# Side-chain changes in a minibinder against a Roadblock/LAMTOR2 domain protein

The target, a Roadblock/LAMTOR2 domain-containing protein from Gemmatimonas: MATIRDLVNTLRRRDGVDAAVVLGRDGLLIDGTASDALDAEGLAAHVPPMALAAVEMGFAAQRGDFGLMVLEYSRGSVIVTSLSSDAFLLVLLQPEANLATLLYELRRHRAQLSALV

The starting design, a minibinder of 92 residues: SSFFLFELFVKKMGMNPDLTPEERKEFREDIIEFFRERLEDLKNIDFSPELKQYIKSQAIEDINYVLDELPDLSEEERKELKNILEEVKKIQ

The predicted pose of the binder on its target:
């Protein structure tokens, strides 16, 4: 059966993915890896405040449940998506990574991803 | 290559000998729905040319993988997958 480790490994094999991290509601790492210069636990800890703000925006804008957000930076992008009420996925991308194909797949596989947690 | 999560959930799980016949049937139904959803996206969403080509090419590759490698497809399931495949190929 597919595992959270399998998800992390599959994401990390994609060209340009510097980090793939699954974390719980409290921001603690469930499983994940990052390139040597990055702190996977530190990255995970940033997610709950951002996710809370995104959820509040969705409520204020009458857009419904939070699905994912993309943060574009000068040296790449960060994707944060919910996997369940209890877990998030964080993906860190280099500028050359194919963001559009990854976003499409994450959106279309939400149910299967949710089943992992 | 494949849709990233098709590889994760389908190629690895489809080879699991421990699934019951009922679990295998549900798995096959989920696979068919996966491809049906991709076809509906191609029909209904105005993707960029690059993303459209990605979805088409990966769907074609992965449907052919299923037709070639999943041993317990029914005739009805094969027909459905072949119909989806032909519709995907027609998407411009």
């Amino acid at each position: 059966m597919a595992t959270i480790r399998d998800l992390v490994n599959t994401l990390r094999r994609r060209d340009g993915v510097d980090a793939a991290v699954v974390l719980g509601r409290d921001g603690l790492l469930i499983d994940g890896t990052a390139s040597d210069a990055l702190d996977a636990e530190g990255l995970a800890a940033h997610v709950p405040p951002m996710a809370l703000a995104a959820v509040e925006m969705g409520f204020a804008a009458q857009r419904g449940d939070f699905g994912l957000m993309v943060l574009e930076y000068s040296r790449g992008s960060v994707i944060v998506t919910s996997l369940s009420s209890d877990a998030f996925l964080l993906v860190l991308l280099q500028p050359e990574a194919n963001l559009a194909t990854l976003l499409y797949e994450l959106r279309r596989h939400r149910a299967q991803l949710s089943a992992l947690v | 290559s494949s849709f990233f999560l098709f590889e994760l959930f389908v190629k690895k799980m489809g080879m699991n000998p421990d699934l019951t016949p009922e679990e295998r049937k549900e798995f096959r139904e989920d696979i068919i729905e996966f491809f049906r959803e991709r076809l509906e996206d191609l029909k209904n969403i105005d993707f960029s040319p690059e993303l459209k080509q990605y979805i088409k090419s990966q769907a074609i590759e992965d449907i052919n993988y299923v037709l070639d490698e999943l041993p317990d497809l029914s005739e009805e399931e094969r027909k459905e997958l072949k119909n989806i495949l032909e519709e995907v190929k027609k998407i411009q």

The site lay mainly on two helical stretches of the target, D6 to R13 and A100 to L116, with the loop residues R14 and N98 alongside. Leucines offered nonpolar surface, interspersed with charged side chains such as D6, E105 and R108. The binder's first helix touched both stretches, its second faced target Y104, R108 and H109, and its third lay against target A100, T101, Y104 and E105.

All structures and binding outcomes here were predicted by computer, and none was measured. Each trial was compared with the parent sequence, meaning the best design up to that point.

## Trial 1: K12Q and R38V

K12Q and R38V together were predicted to strengthen binding. In the binder's second helix, R38 had hydrogen-bonded to target Y104 but sat close to target R108, another positive charge. Valine gave up the bond and kept packing on R108, so relief of repulsion may have helped. Binder Q12 only grazed target A2 and D6. Both changes entered the parent sequence.

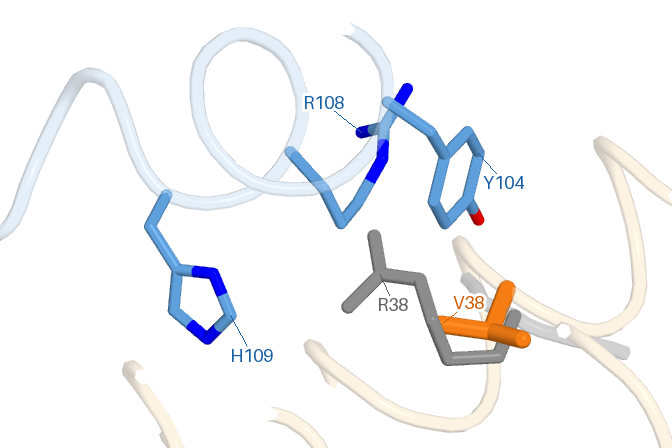
R38V near target Y104, R108 and H109, with the old side chain gray, the new one orange and the target's residues blue. Dashes in these pictures mark polar contacts in a single prediction; some don't hold up in repeat predictions, and the text doesn't count them.

## Trial 2: F6E and F34A

With F6E and F34A, predicted affinity was far lower, and no reliable complex emerged. Binder F34 had packed against target R108 and H109, while F6 had brushed H109. Removing both rings could have cost surface contact or loosened the binder's own fold. The changes were discarded.

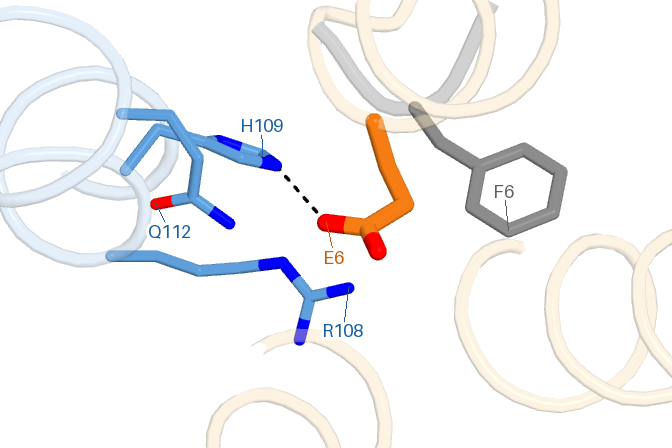
F6E beside target R108, H109 and Q112.

## Trial 3: F3T, V38Y and I55K

F3T, V38Y and I55K were predicted to weaken binding greatly, leaving the binder's position uncertain. Binder F3 and I55 had both packed on target Y104, and V38 on target R108. A small polar threonine and a charged lysine probably suited the Y104 ring poorly, although the bulky tyrosine could also have interfered. None was kept.

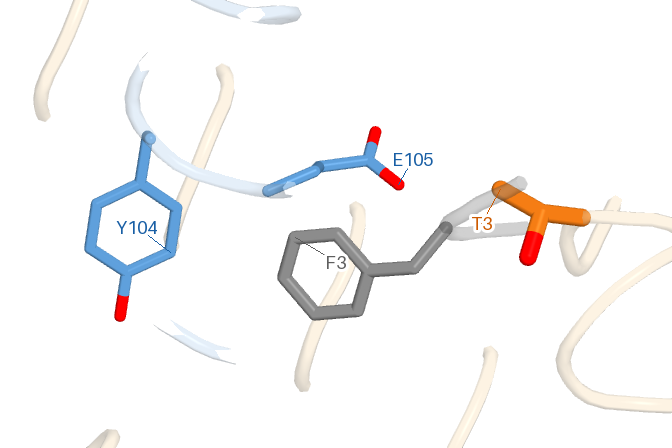
F3T, overlaid on the earlier design's pose, with target Y104 and E105.

## Trial 4: F4I, F27Y and Y54N

Predicted affinity was higher with F4I, F27Y and Y54N, and the binder shifted on the target. In its first helix, I4 lost the phenylalanine's contact with target L102 but still packed on T10, L11, R14 and E105, keeping the backbone hydrogen bond to E105. In its third, N54 hydrogen-bonded to target T101, where tyrosine had bonded to E105. Binder Y27 just reached target M1.

The smaller side chains may have allowed a better seating, in which binder L5 reached target Q112 and binder E7 formed a salt bridge with target R13. All three changes were carried forward.

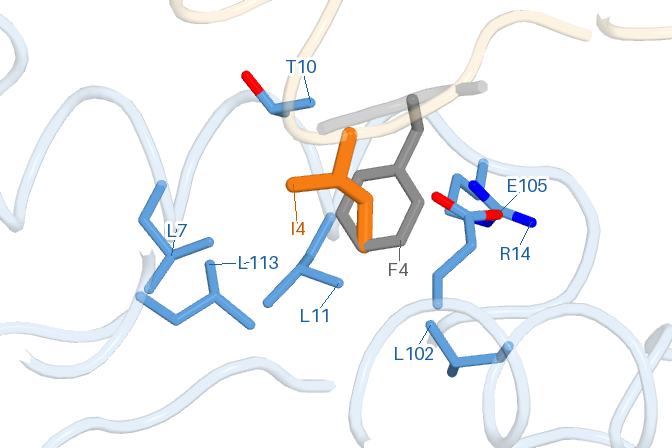
F4I among target L7, T10, L11, R14, L102, E105 and L113.

## Trial 5: F3L, V38A and N54I

The combination of F3L, V38A and N54I gave much lower predicted affinity and no dependable pose. Isoleucine could not supply binder N54's side-chain hydrogen bond to target T101. The other changes shrank side chains that had touched target E105 and grazed Y104. Any of these might have mattered, and the parent sequence stood.

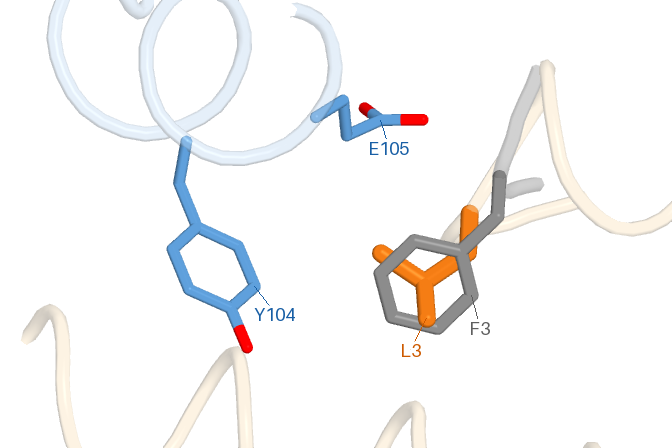
F3L near target Y104 and E105.

## Trial 6: Y27F and N54Y

The reversions Y27F and N54Y were predicted to weaken binding. Binder Y54 regained its hydrogen bond to target E105, and F27 made no lasting contact. The pose moved, taking binder I4 off target L11 and binder L5 off target Q112. This suggested that the earlier gain involved position 27, position 54 or both. Y27 and N54 stayed.

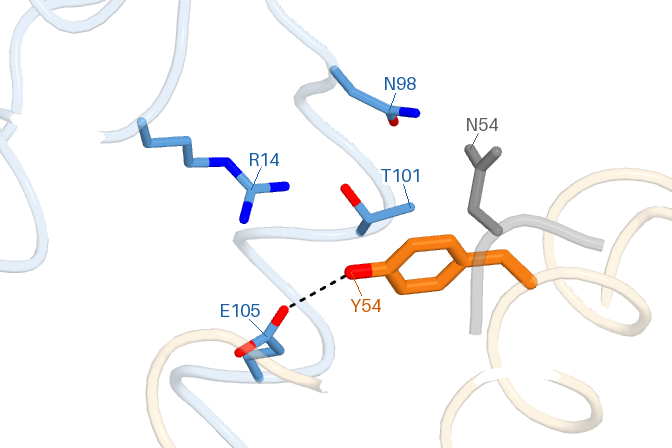
N54Y with target R14, N98, T101 and E105.

## Trial 7: E7Q and D30M

E7Q and D30M made predicted affinity higher. Binder Q7 still packed on target T10 but lacked the salt bridge to R13, and position 30 had no stable contact before or after. Elsewhere, binder L8 and F9 reached target L116, and binder Q58 hydrogen-bonded to target E105. The benefit may therefore have been indirect, since an exposed salt bridge often contributes little. Both changes joined the parent sequence.

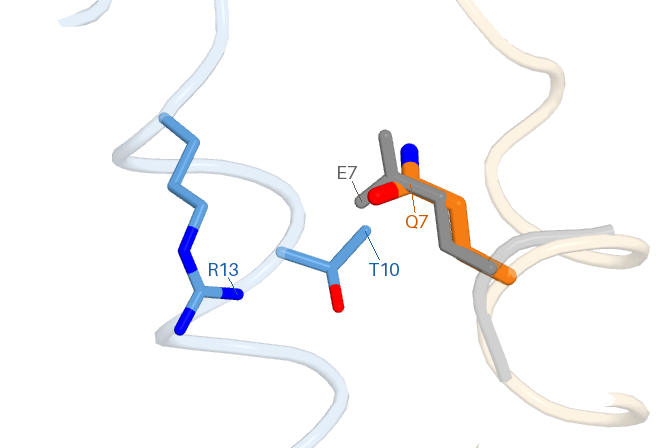
E7Q beside target T10 and R13.

## Trial 8: S1M and L8I

For S1M with L8I, predicted affinity was much lower. Binder L8 had spanned target D6, L7 and L116, whereas isoleucine, which branches closer to the backbone, reached only L7. The binder's new methionine grazed target R14 as serine had. Hydrogen bonds from binder S2 to target R14 and binder Q58 to target E105 also disappeared. Lost packing was a plausible cause, and neither change was retained.

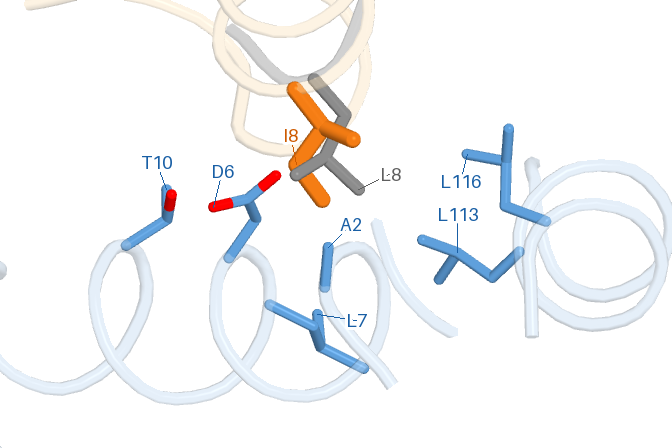
L8I among target A2, D6, L7, T10, L113 and L116.

## Trial 9: F34M and Q58E

F34M and Q58E were predicted to weaken binding sharply. Binder M34 still packed on target H109, but E58 replaced a hydrogen bond to target E105 with a nearby negative charge, a likely source of repulsion. Binder K11 also lost its salt bridge to target D6. The pair was set aside.

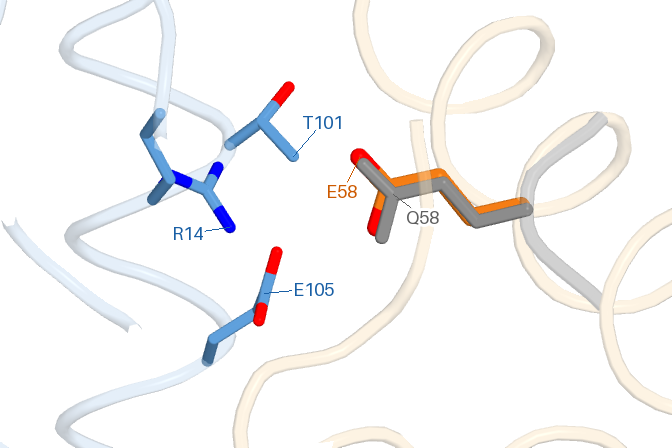
Q58E near target R14, T101 and E105.

## Trial 10: I4L and N54D

Predicted affinity was lower after I4L and N54D. Binder L4 kept the backbone bond to target E105 but traded packing on R14 and E105 for L7 and L113. Binder D54 hydrogen-bonded to target N98 instead of T101, and the bonds from binder S2 and Q58 were lost. The replacement contacts apparently did not compensate, so the parent sequence was unchanged.

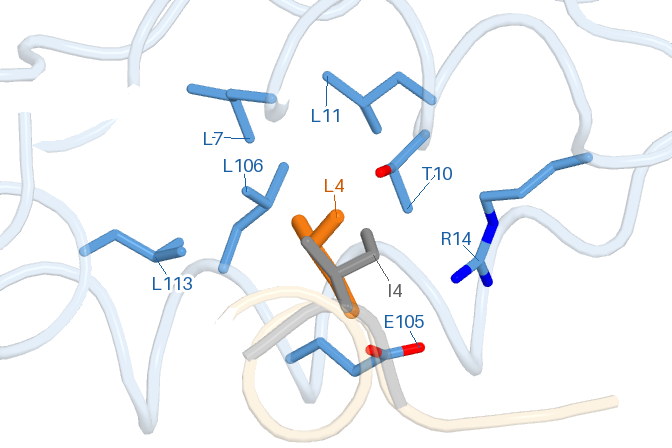
I4L with target L7, T10, L11, R14, E105, L106 and L113.

## Trial 11: L51F and Q58D

L51F and Q58D led to far lower predicted affinity. In the binder's third helix, F51 added target Y104 to the leucine's contacts with A100 and T101. The short, acidic D58 could only brush target T101 and made no bond to E105. As with Q58E, losing the amide may have been costly, though the larger ring could have contributed. Both were dropped.

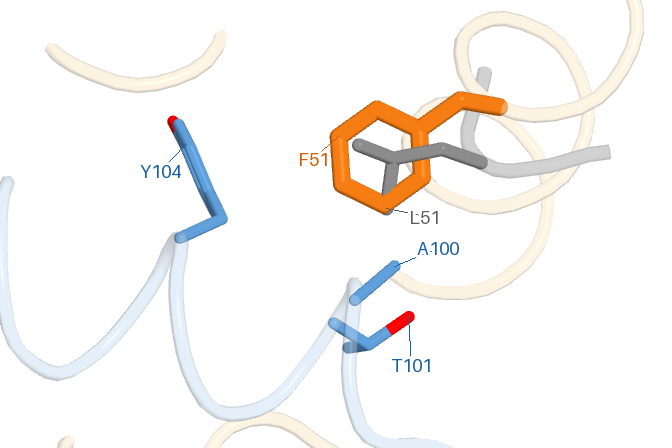
L51F against target A100, T101 and Y104.

## Trial 12: I4L and Q12A

Pairing I4L with Q12A was predicted to weaken binding markedly. The pose shifted, and binder A12 packed on target M1 and A2, with a backbone bond to M1. Binder L4 kept its backbone bond to target E105 but packed only on R14, while binder L5 left target Q112 and L113. Contact at the target's terminus seemed a poor exchange for this packing, and neither change was adopted.

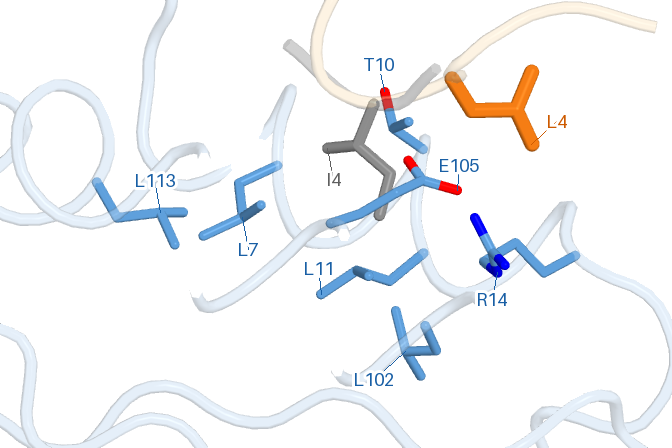
I4L near target L7, T10, L11, R14, L102, E105 and L113.

## Trial 13: L51K and I55F

With L51K and I55F, predicted affinity was again far lower. Binder K51 touched target A100 but lost T101, which binder F55 now contacted along with Y104. The binder moved, and its L5 came away from target Q112 and L113. Added charge or bulk in the third helix may have unseated the first. The parent sequence was retained.

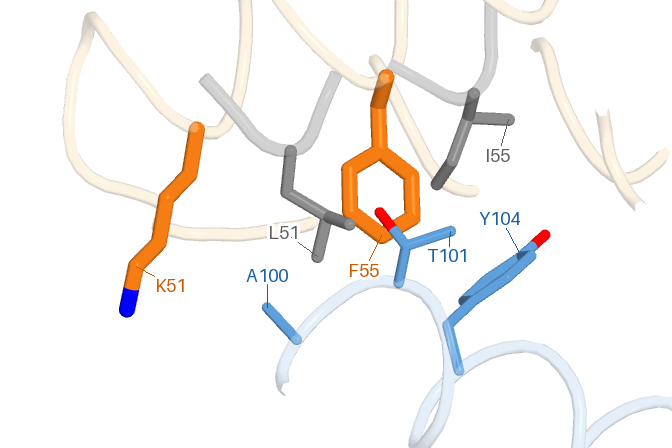
I55F and L51K beside target A100, T101 and Y104.

## Trial 14: L5H and D41E

L5H and D41E were predicted to weaken binding severely, and the complex could not be modelled with confidence. Binder L5 had packed on target H109, Q112 and L113, a setting probably less suited to polar histidine. Binder D41 had hydrogen-bonded to target Y104 and formed a salt bridge with R108. Glutamate preserved the charge, but its extra length may have spoiled that geometry. Neither change was kept.

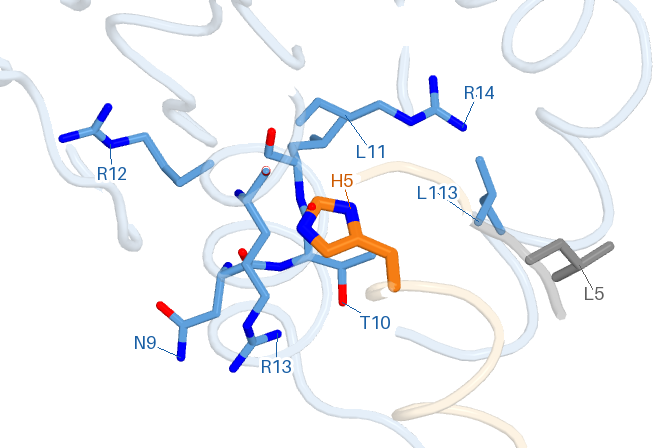
L5H, overlaid on the earlier design's pose, with target N9, T10, L11, R12, R13, R14 and L113.

## Trial 15: S2D and Q12Y

Predicted affinity was much lower for S2D with Q12Y. Binder D2 preserved the backbone bond to target R14, and Y12 lost only a slight touch on target L116. These local differences did not explain the result, although binder K11 stopped packing on target D6 and binder Q58 lost its bond to target E105. The changes were discarded.

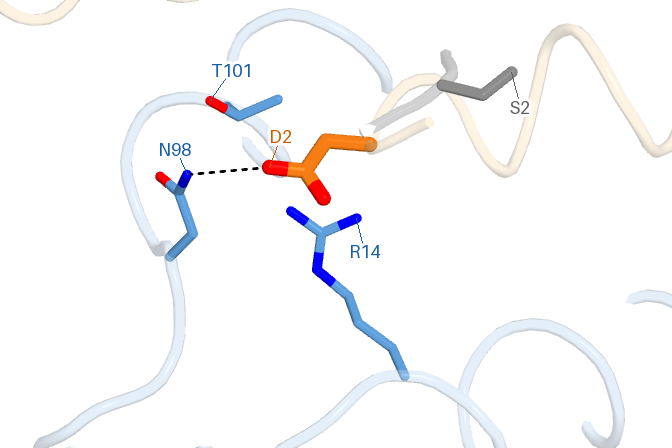
S2D near target R14, N98 and T101, with the old binder overlaid on the new pose.

## Trial 16: K11Q and D41W

K11Q and D41W gave far lower predicted affinity, with no trustworthy placement of the binder. Each removed a charge that had formed a salt bridge, binder K11 with target D6 and binder D41 with target R108. Tryptophan may also have crowded target Y104. Their effects could not be separated, and the parent sequence stood.

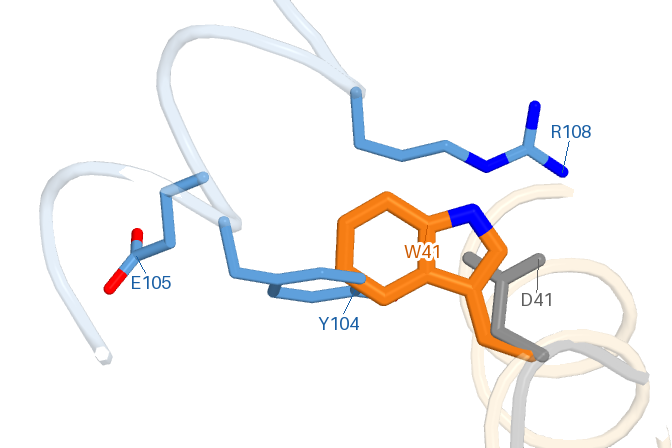
D41W, overlaid on the earlier design's pose, with target Y104, E105 and R108.

## Trial 17: S1M, E26G and V38M

S1M, E26G and V38M were predicted to weaken binding. Binder M1 packed on target R14, but binder S2 lost its bond to that arginine, and binder Q58 its bond to target E105. Binder M38 grazed target Y104 as valine had. Position 26 made no persistent contact, though glycine may have destabilized the second helix. None was carried forward.

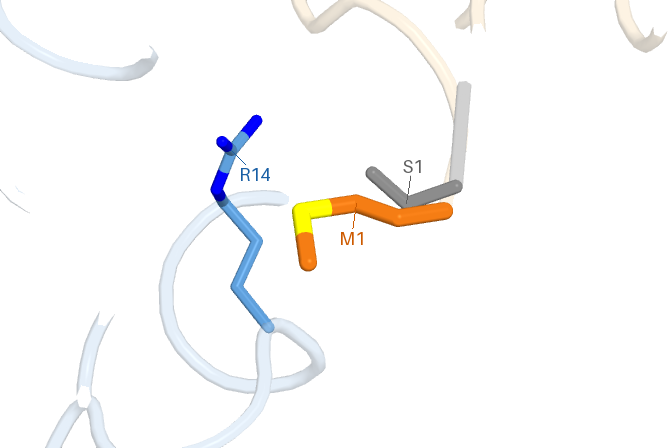
S1M beside target R14.

## Trial 18: Q7E and N54Y

Reverting with Q7E and N54Y made predicted affinity far lower. Binder E7 recovered the salt bridge to target R13, and Y54 the hydrogen bond to target E105. Meanwhile binder I4 lost target T10, and binder L8 lost target L116. The first helix's packing appeared to matter more than the restored polar contacts, and Q7 and N54 remained.

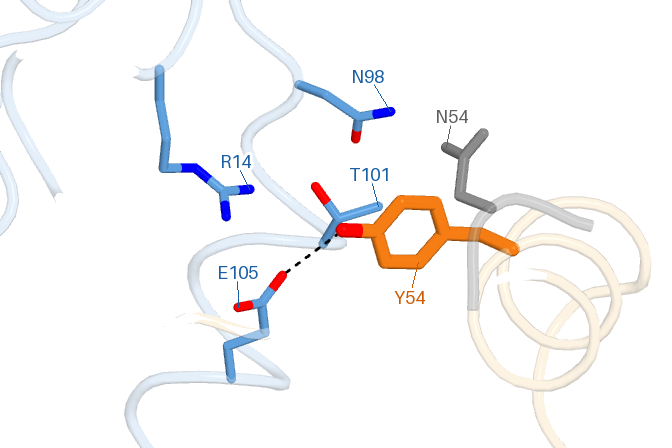
N54Y near target R14, N98, T101 and E105.

## Trial 19: F3L, L8I and Q12R

F3L, L8I and Q12R were predicted to weaken binding greatly. Binder L3 still packed on target E105. Binder R12 formed a salt bridge with target D6 while binder K11 lost its own, so one pairing merely replaced another. Binder I8 gained target T10 but again lost D6 and L116, and binder Q58 lost its hydrogen bond. These losses probably outweighed the gains, and the changes were dropped.

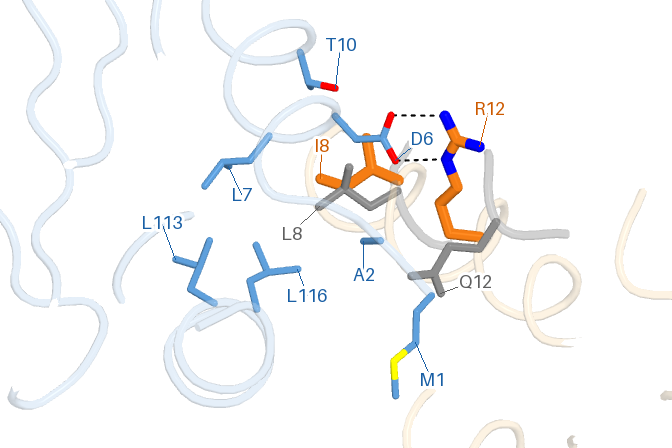
L8I and Q12R with target M1, A2, D6, L7, T10, L113 and L116.

## The final design

The best design came from trial 7 and carried F4I, E7Q, K12Q, F27Y, D30M, R38V and Y54N. Its interface was modelled with confidence, and its predicted affinity was far higher than that of the starting design.

Its sequence: SSFILFQLFVKQMGMNPDLTPEERKEYREMIIEFFREVLEDLKNIDFSPELKQNIKSQAIEDINYVLDELPDLSEEERKELKNILEEVKKIQ

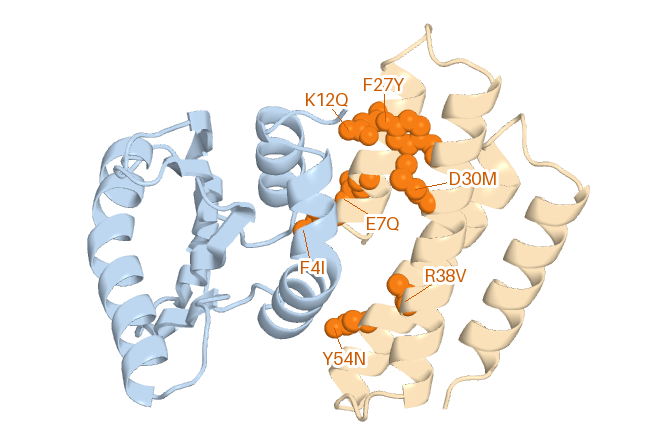
The final complex, with the target pale blue, the binder pale orange and the side chains that differ from the start as orange spheres.

## What this target wants from a binder

Because changes always came in groups, preferences at single positions remain inferences. The predictions favored aliphatic side chains along the binder's first helix: isoleucine at 4 against target T10, L11 and R14, leucine at 5 against target H109, Q112 and L113, and leucine at 8 reaching target L7 and L116. Further nonpolar contact came from binder F9 on target L116, binder F34 on target H109, binder L51 on target A100 and T101, and binder F47 and I55 on target Y104.

Among polar contacts, the predictions favored a short acid at binder 41 for target Y104 and R108, lysine at binder 11 for target D6, and neutral amides at binder 54 and 58 for target T101 and E105. Glutamine at binder 7 and valine at binder 38 also belonged to favored combinations.

The predictions argued against like charges facing target E105 or R108, against polar replacements for the packing residues, and against assuming that leucine and isoleucine were interchangeable. A new salt bridge or hydrogen bond was not favored when the first helix lost its packing in exchange.